# Recognizing Gin with a nanobody

A lysine on a loop of Gin, the inhibitor of sigma-G from Bacillales, offers a binder both a positive charge and a long hydrocarbon stem. The nanobody studied here meets it with CDR2, while CDR3 lies across neighbouring strands and loops. Every structure is a computed model, and computation rather than experiment decides whether a replacement helps, harms or leaves binding alone.

Target sequence: MTSIIDRMISINNYKNKVKWCVICDQGWVEILKEAKSNKLILCCSECESTWEHPNYVHNAEKASSTDELLVEPDDDEIKHWEKYIIER

Starting nanobody: QVQLVESGGGLVQPGGSLRLSCAASGSLLNIAYTGWYRQAPGKQRELVAHIFSDGQLKYADSVKGRFTISRDNAKNTVYLQMNSLKPEDTAVYYCNEQAAYNPGRRYGDSGSGSSWGQGTQVTVSS

In silico complex, binder last:
């Protein structure tokens, strides 16, 4: 058990970030894809809360969850949501 | 590192059958699905079939009823049985393995999660 690793300045490799999570305040909401449906979804890297569209990620009451496995989408799949991505 | 090797392609007459194999070797990750894609000259790559980690199957409409995907977990091999082959099935067939997203990997591993084989040619011609 190494709490030091949890608190280190880690090299976090977040992709397709949209918003800092309003639910847990501990992670980034990223654009991911449901493996079976191919539906794009917003998901927090820490608490795994989900939203159906980038416009809703500010709204805690719109948050949900999923049991489906998630995968990283490719760039072509997310092209229509590129304007929501924060590259900083 | 996962390596995928396709085999079983070749030349076959219309109505014939082929069985493709995709053997995986190397480090195994938490896999969301393994599957087959194909690409004909001048066309975009298209999905043929997926087999998910829970055993569910998905097929493109164009091959449903003619192609069957299956997995041998002991050999880490996925198969595509192709029956009733048509000239329009002519393409390079690629095996793909997609890892499930894992937030824990963000601490030093940013891998793509997608692995591809080199492809095997299938030609259906009289």
């Amino acid at each position: 058990m190494t709490s030091i690793i949890d608190r280190m300045i880690s090299i976090n490799n977040y992709k397709n970030k949209v918003k800092w999570c309003v639910i847990c305040d501990q992670g980034w909401v990223e654009i991911l894809k449901e493996a079976k449906s191919n539906k794009l979804i917003l998901c927090c890297s820490e608490c795994e809360s989900t939203w159906e569209h980038p416009n809703y990620v500010h709204n805690a009451e719109k948050a949900s969850s999923t049991d489906e496995l998630l995968v990283e989408p490719d760039d072509d799949e997310i092209k229509h949501w590129e304007k929501y991505i924060i590259e900083r | 590192q996962v390596q995928l090797v396709e085999s079983g392609g070749g030349l076959v007459q219309p109505g014939g059958s082929l069985r493709l194999s995709c053997a995986a070797s190397g480090s195994l990750l938490n896999i969301a699905y393994t599957g087959w894609y194909r690409q004909a000259p001048g066309k975009q790559r298209e999905l043929v079939a997926h087999i998910f980690s829970d055993g569910q199957l998905k097929y493109a409409d164009s091959v449903k009823g003619r192609f069957t995907i299956s997995r041998d977990n002991a050999k880490n091999t996925v198969y595509l049985q192709m029956n009733s082959l048509k000239p329009e099935d002519t393409a390079v067939y690629y095996c793909n393995e997609q890892a499930a997203y894992n937030p824990g990997r963000r601490y030093g591993d940013s891998g793509s999660g997608s692995s591809w084989g080199q492809g095997t040619q299938v030609t259906v011609s009289s």

Residues are numbered sequentially along each chain, not by an antibody scheme. At the outset, binder F52, D54 and Q56 surround that lysine, target K36, while binder Y101 rests on target L32 and L70. Each round modifies the baseline, the best design so far. Replacements always refer to the binder.

## The lysine loop and the hydrophobic patch

Round 1 makes Q56→D, A100→I, G108→Y and G113→T, and predicted affinity increases. In CDR2, D56 turns a hydrogen bond to target K36 into a salt bridge. In CDR3, I100 packs against target L69, which alanine only grazed, and T113 reaches target E72, while Y108 finds no lasting partner. The pose shifts, and binder K58 gains a hydrogen bond to the K36 backbone. Better charge pairing and fuller packing may both contribute, and all four replacements enter the baseline.

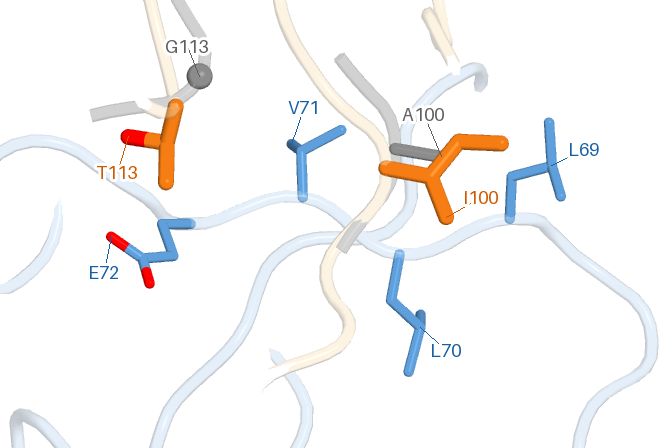
A100→I and G113→T beside target L69, L70, V71 and E72, with old side chains gray, new ones orange and target residues blue. Each close-up shows one of several predicted models, with close polar atoms joined by dashes; some don't hold up in repeat predictions, and the text doesn't count them.

Round 2, with F52→D, Y101→D, R105→Y and T113→R, ranks far lower. No reliable pose emerges, so only the old contacts can be read: F52 lay against target A35 and K36, and Y101 covered target L32, L70 and V71 while hydrogen-bonding to E30. Aspartate is a poor substitute for either ring and may be repelled by E30.

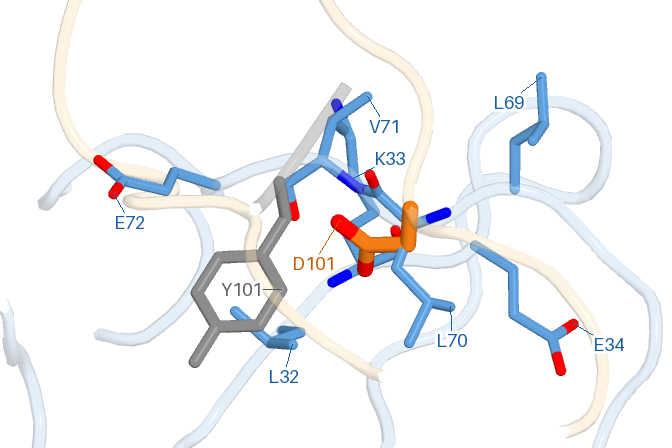
Y101→D, laid onto the earlier pose, near target L32, L70 and V71.

The pair I31→V and Y101→W in round 3 is predicted to be tolerated, with no real gain. Position 31 in CDR1 has no steady target contact either way. W101 gives up the E30 hydrogen bond but extends to target C43 and S45, and the shifted pose adds contacts from binder Y33, P103 and G104. These changes may offset one another, and the baseline stands.

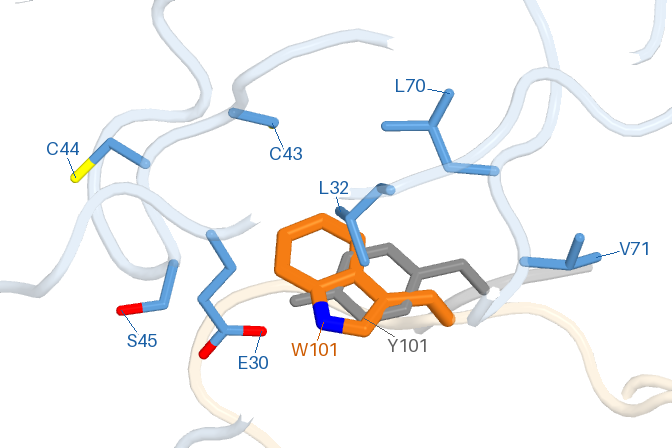
Y101→W among target E30, L32, C43, S45, L70 and V71.

In round 4, F52→Q and R105→K sharply decrease predicted affinity, and the model cannot place the nanobody with confidence. Because R105 had no steady partner and lysine preserves its charge, the likelier cause is the loss of the phenyl ring against target A35 and K36.

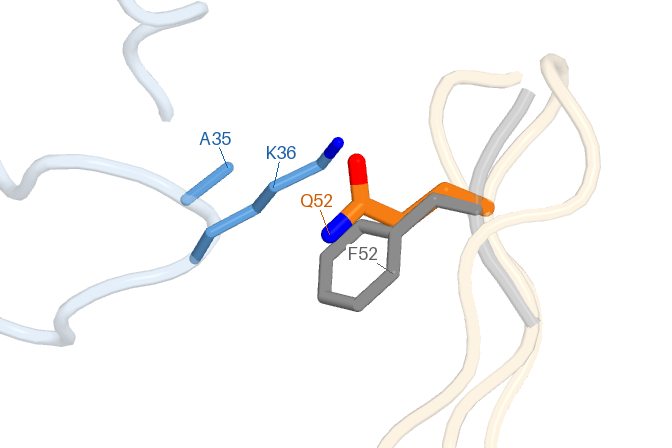
F52→Q, laid onto the earlier pose, beside target A35 and K36.

Round 5 combines I100→V with Y101→R and is inferior by the score. V100 still touches target L69. In a shifted pose, R101 forms a salt bridge with target E30 and keeps the backbone hydrogen bond to L70, but no longer packs against that leucine. The new charge pair apparently cannot repay the lost hydrophobic cover.

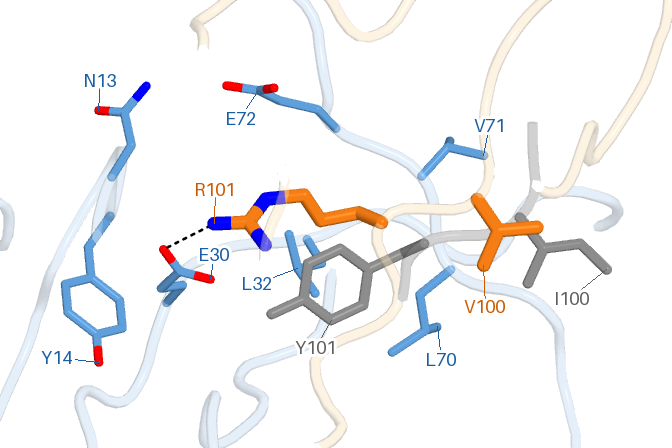
Y101→R and I100→V near target E30, L32, L70 and V71.

F52→T and T113→S, in round 6, are predicted to be severely damaging, leaving no trustworthy pose. Both side chains shrink: threonine probably cannot cover target A35 and K36 as the ring did, and serine has less surface to offer target E72.

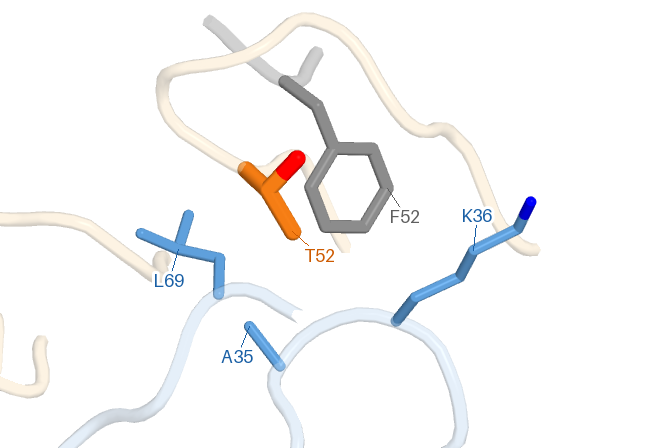
F52→T near target A35, K36 and L69.

## Around target A35 and beneath the CDR3 loop

Round 7 introduces Y33→H, F52→G, Q98→T and Y107→F, and ranks much lower. The complex is too uncertain to interpret. In the baseline, Y33 of CDR1 joins F52 on target A35 and Q98 touches target V71, so several supports change together.

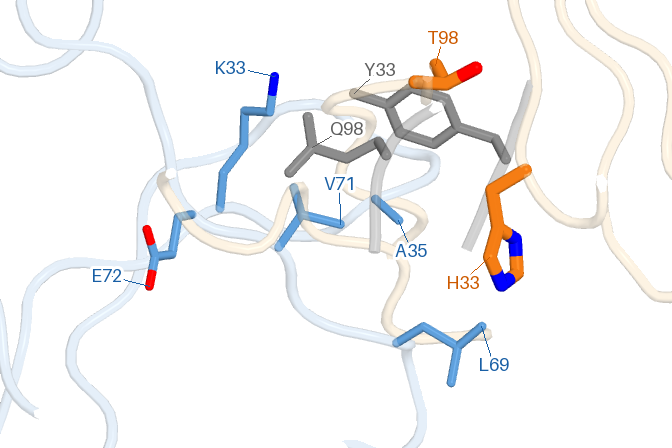
Y33→H and Q98→T, laid onto the earlier pose, near target K33, A35 and V71.

With Y33→I and P103→R in round 8, predicted affinity decreases steeply and no clear pose forms. Isoleucine removes the aromatic ring from target A35. P103 only brushed target N13, E30 and S45, but proline restricts the backbone and may help shape CDR3.

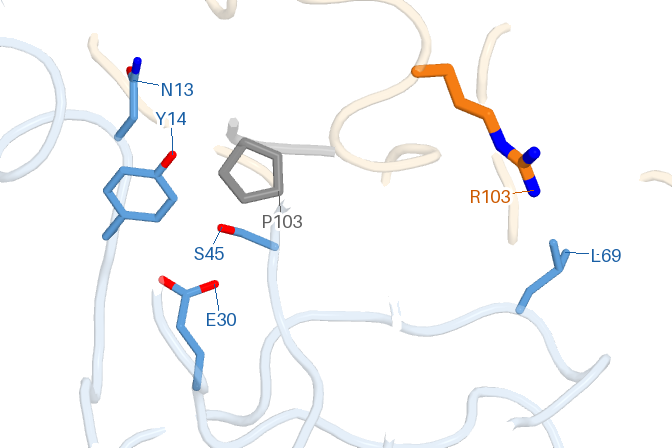
P103→R, laid onto the earlier pose, near target N13, E30 and S45.

Round 9 brings S53→P, D56→Y, I100→A and Y107→S, and is greatly inferior by the score. Y56 still leans on target K36 but cannot form the salt bridge, and A100 scarcely reaches target L69. Binder Y101 loses its contact with target V71, and T113 its contact with E72. New packing by binder P103 and R106 evidently does not compensate.

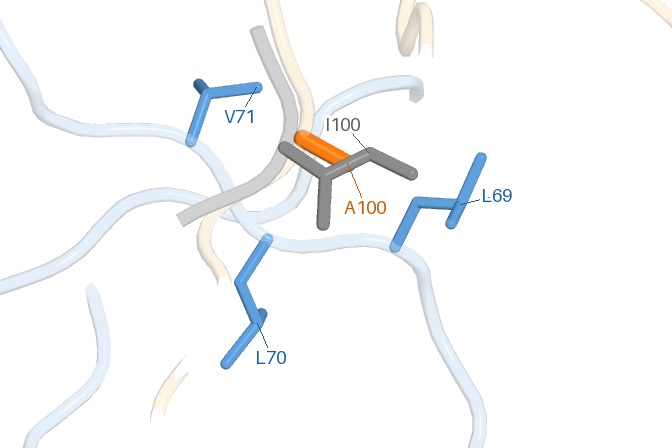
I100→A beside target L69, L70 and V71.

The replacements of round 10, D54→S and P103→Q, rank far below the baseline. Serine cannot keep the salt bridge from D54 to target K36, and glutamine frees the backbone at 103. Either could explain the lack of a dependable pose.

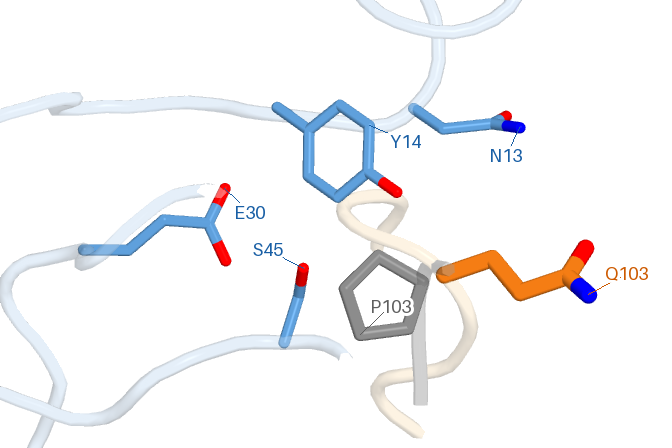
P103→Q, laid onto the earlier pose, near target N13, Y14, E30 and S45.

Round 11 pairs D54→E with G104→K and is predicted to be very damaging, again without a settled pose. Glutamate keeps the negative charge but may misplace it relative to target K36. Lysine adds bulk where glycine passed close to target Y14 and E46.

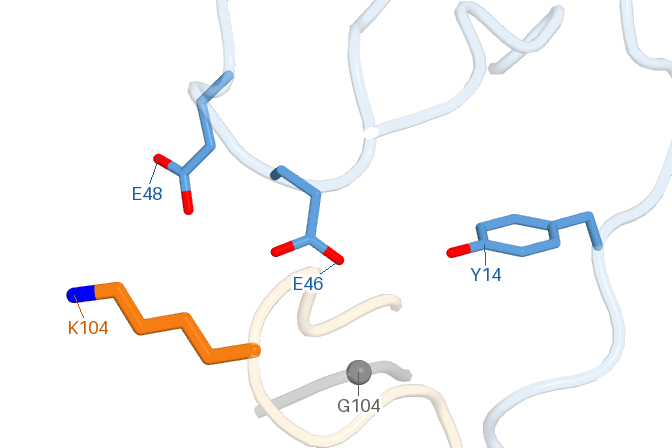
G104→K near target Y14, E46 and E48.

## The strand face at target C43 and E48

In round 12, Y101→W with N102→E is superior by the score. The indole again trades the E30 hydrogen bond for contact with target C43 and S45, retaining L32, L70 and V71. Binder P103 now packs against target E48, and binder R106 against target N13. E102 has no steady partner, so the contacts do not explain why this pair fares better than that of round 3. Both replacements are carried forward.

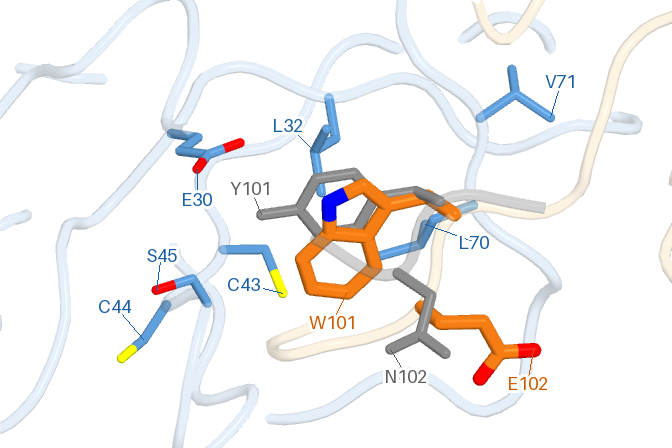
Y101→W and N102→E near target L32, C43, S45, L70 and V71.

Predicted affinity decreases greatly with round 13's F52→E and P103→I, which yield no credible pose. A carboxylate might seem suited to target K36, but it replaces the ring that covered that residue and A35. The proline on target E48 disappears too.

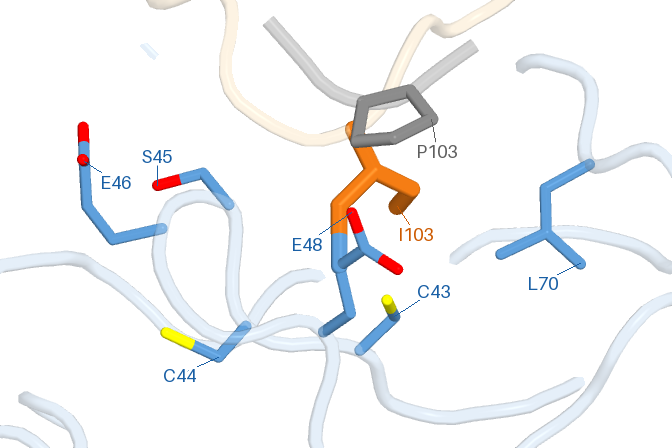
P103→I near target S45, E46 and E48.

## The loop at target N13 and the rim of the site

Round 14 tries D56→W, P103→S, R106→I and Y108→T, and ranks lower. S103 gains a hydrogen bond to target E48, but W56 loses the salt bridge to target K36. I106 touches target I9, abandoning arginine's contacts with N13 and its salt bridge to E72. Losing two charge pairs plausibly outweighs the gains.

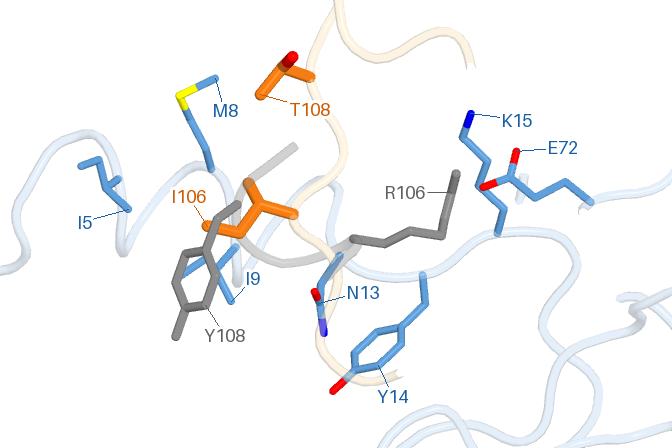
R106→I and Y108→T near target I9, N13, Y14 and E72.

L28→F and Y107→H, in round 15, are predicted to be advantageous and join the baseline. Position 28 in CDR1 makes no steady target contact, and H107 hydrogen-bonds to target Y14 and E46 just as tyrosine did in the preceding baseline. These contacts leave the improvement unexplained.

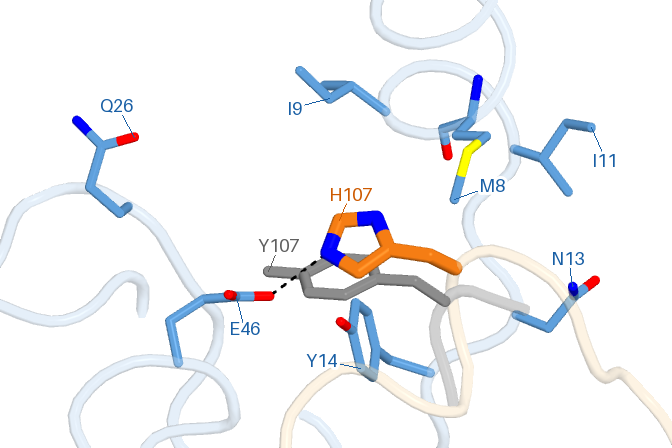
Y107→H near target N13, Y14 and E46.

Round 16 applies F52→Y, S53→G, D54→Q and W101→S, and is far inferior by the score, with no convincing pose. Position 52 stays aromatic, but the D54 salt bridge to target K36 and the indole's broad footprint are removed together, so tyrosine itself cannot be judged.

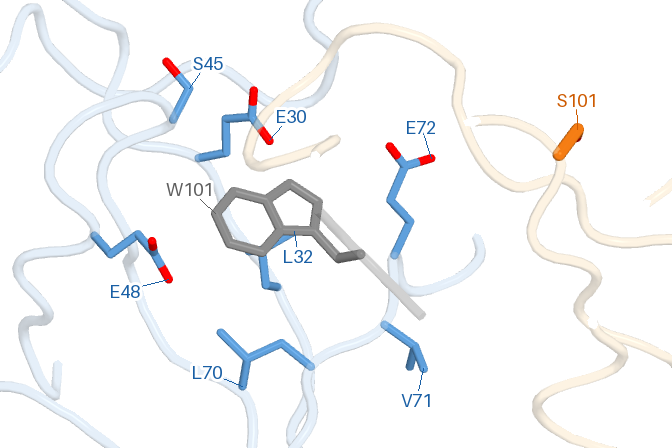
W101→S, laid onto the earlier pose, near target L32, S45, L70 and V71.

## What the site asks of a binder

The best design comes from round 15. It carries L28→F, Q56→D, A100→I, Y101→W, N102→E, Y107→H, G108→Y and G113→T, ranks far higher than the start and has a confidently predicted interface.

Final nanobody: QVQLVESGGGLVQPGGSLRLSCAASGSFLNIAYTGWYRQAPGKQRELVAHIFSDGDLKYADSVKGRFTISRDNAKNTVYLQMNSLKPEDTAVYYCNEQAIWEPGRRHYDSGSTSSWGQGTQVTVSS

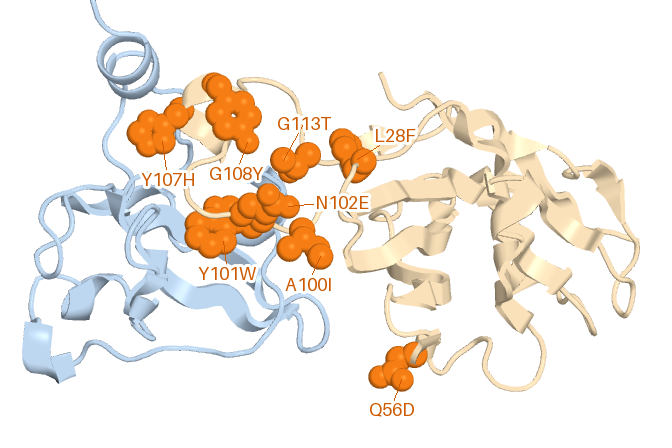
The final complex, target pale blue and binder pale orange, with side chains that differ from the start as orange spheres.

Around target A35 and K36, the predictions favor the rings of binder Y33 and F52, flanked by aspartates at 54 and 56. On the patch formed by target L32, L70 and V71, they favor a large aromatic at 101, with I100 covering target L69. Tryptophan also reaches C43 and, in the final model, hydrogen-bonds to E30. Further along the binder, P103 rests on target E48, G104 pairs with the S45 backbone, R106 links N13 and E72, H107 hydrogen-bonds to Y14 and E46, and T113 meets E72.

The predictions disfavor small or polar residues at 52, charged or small residues at 101, and replacements that break the salt bridges or disturb P103 and G104. Since every round changes several residues, each preference is an inference, best supported where it recurs, as with F52.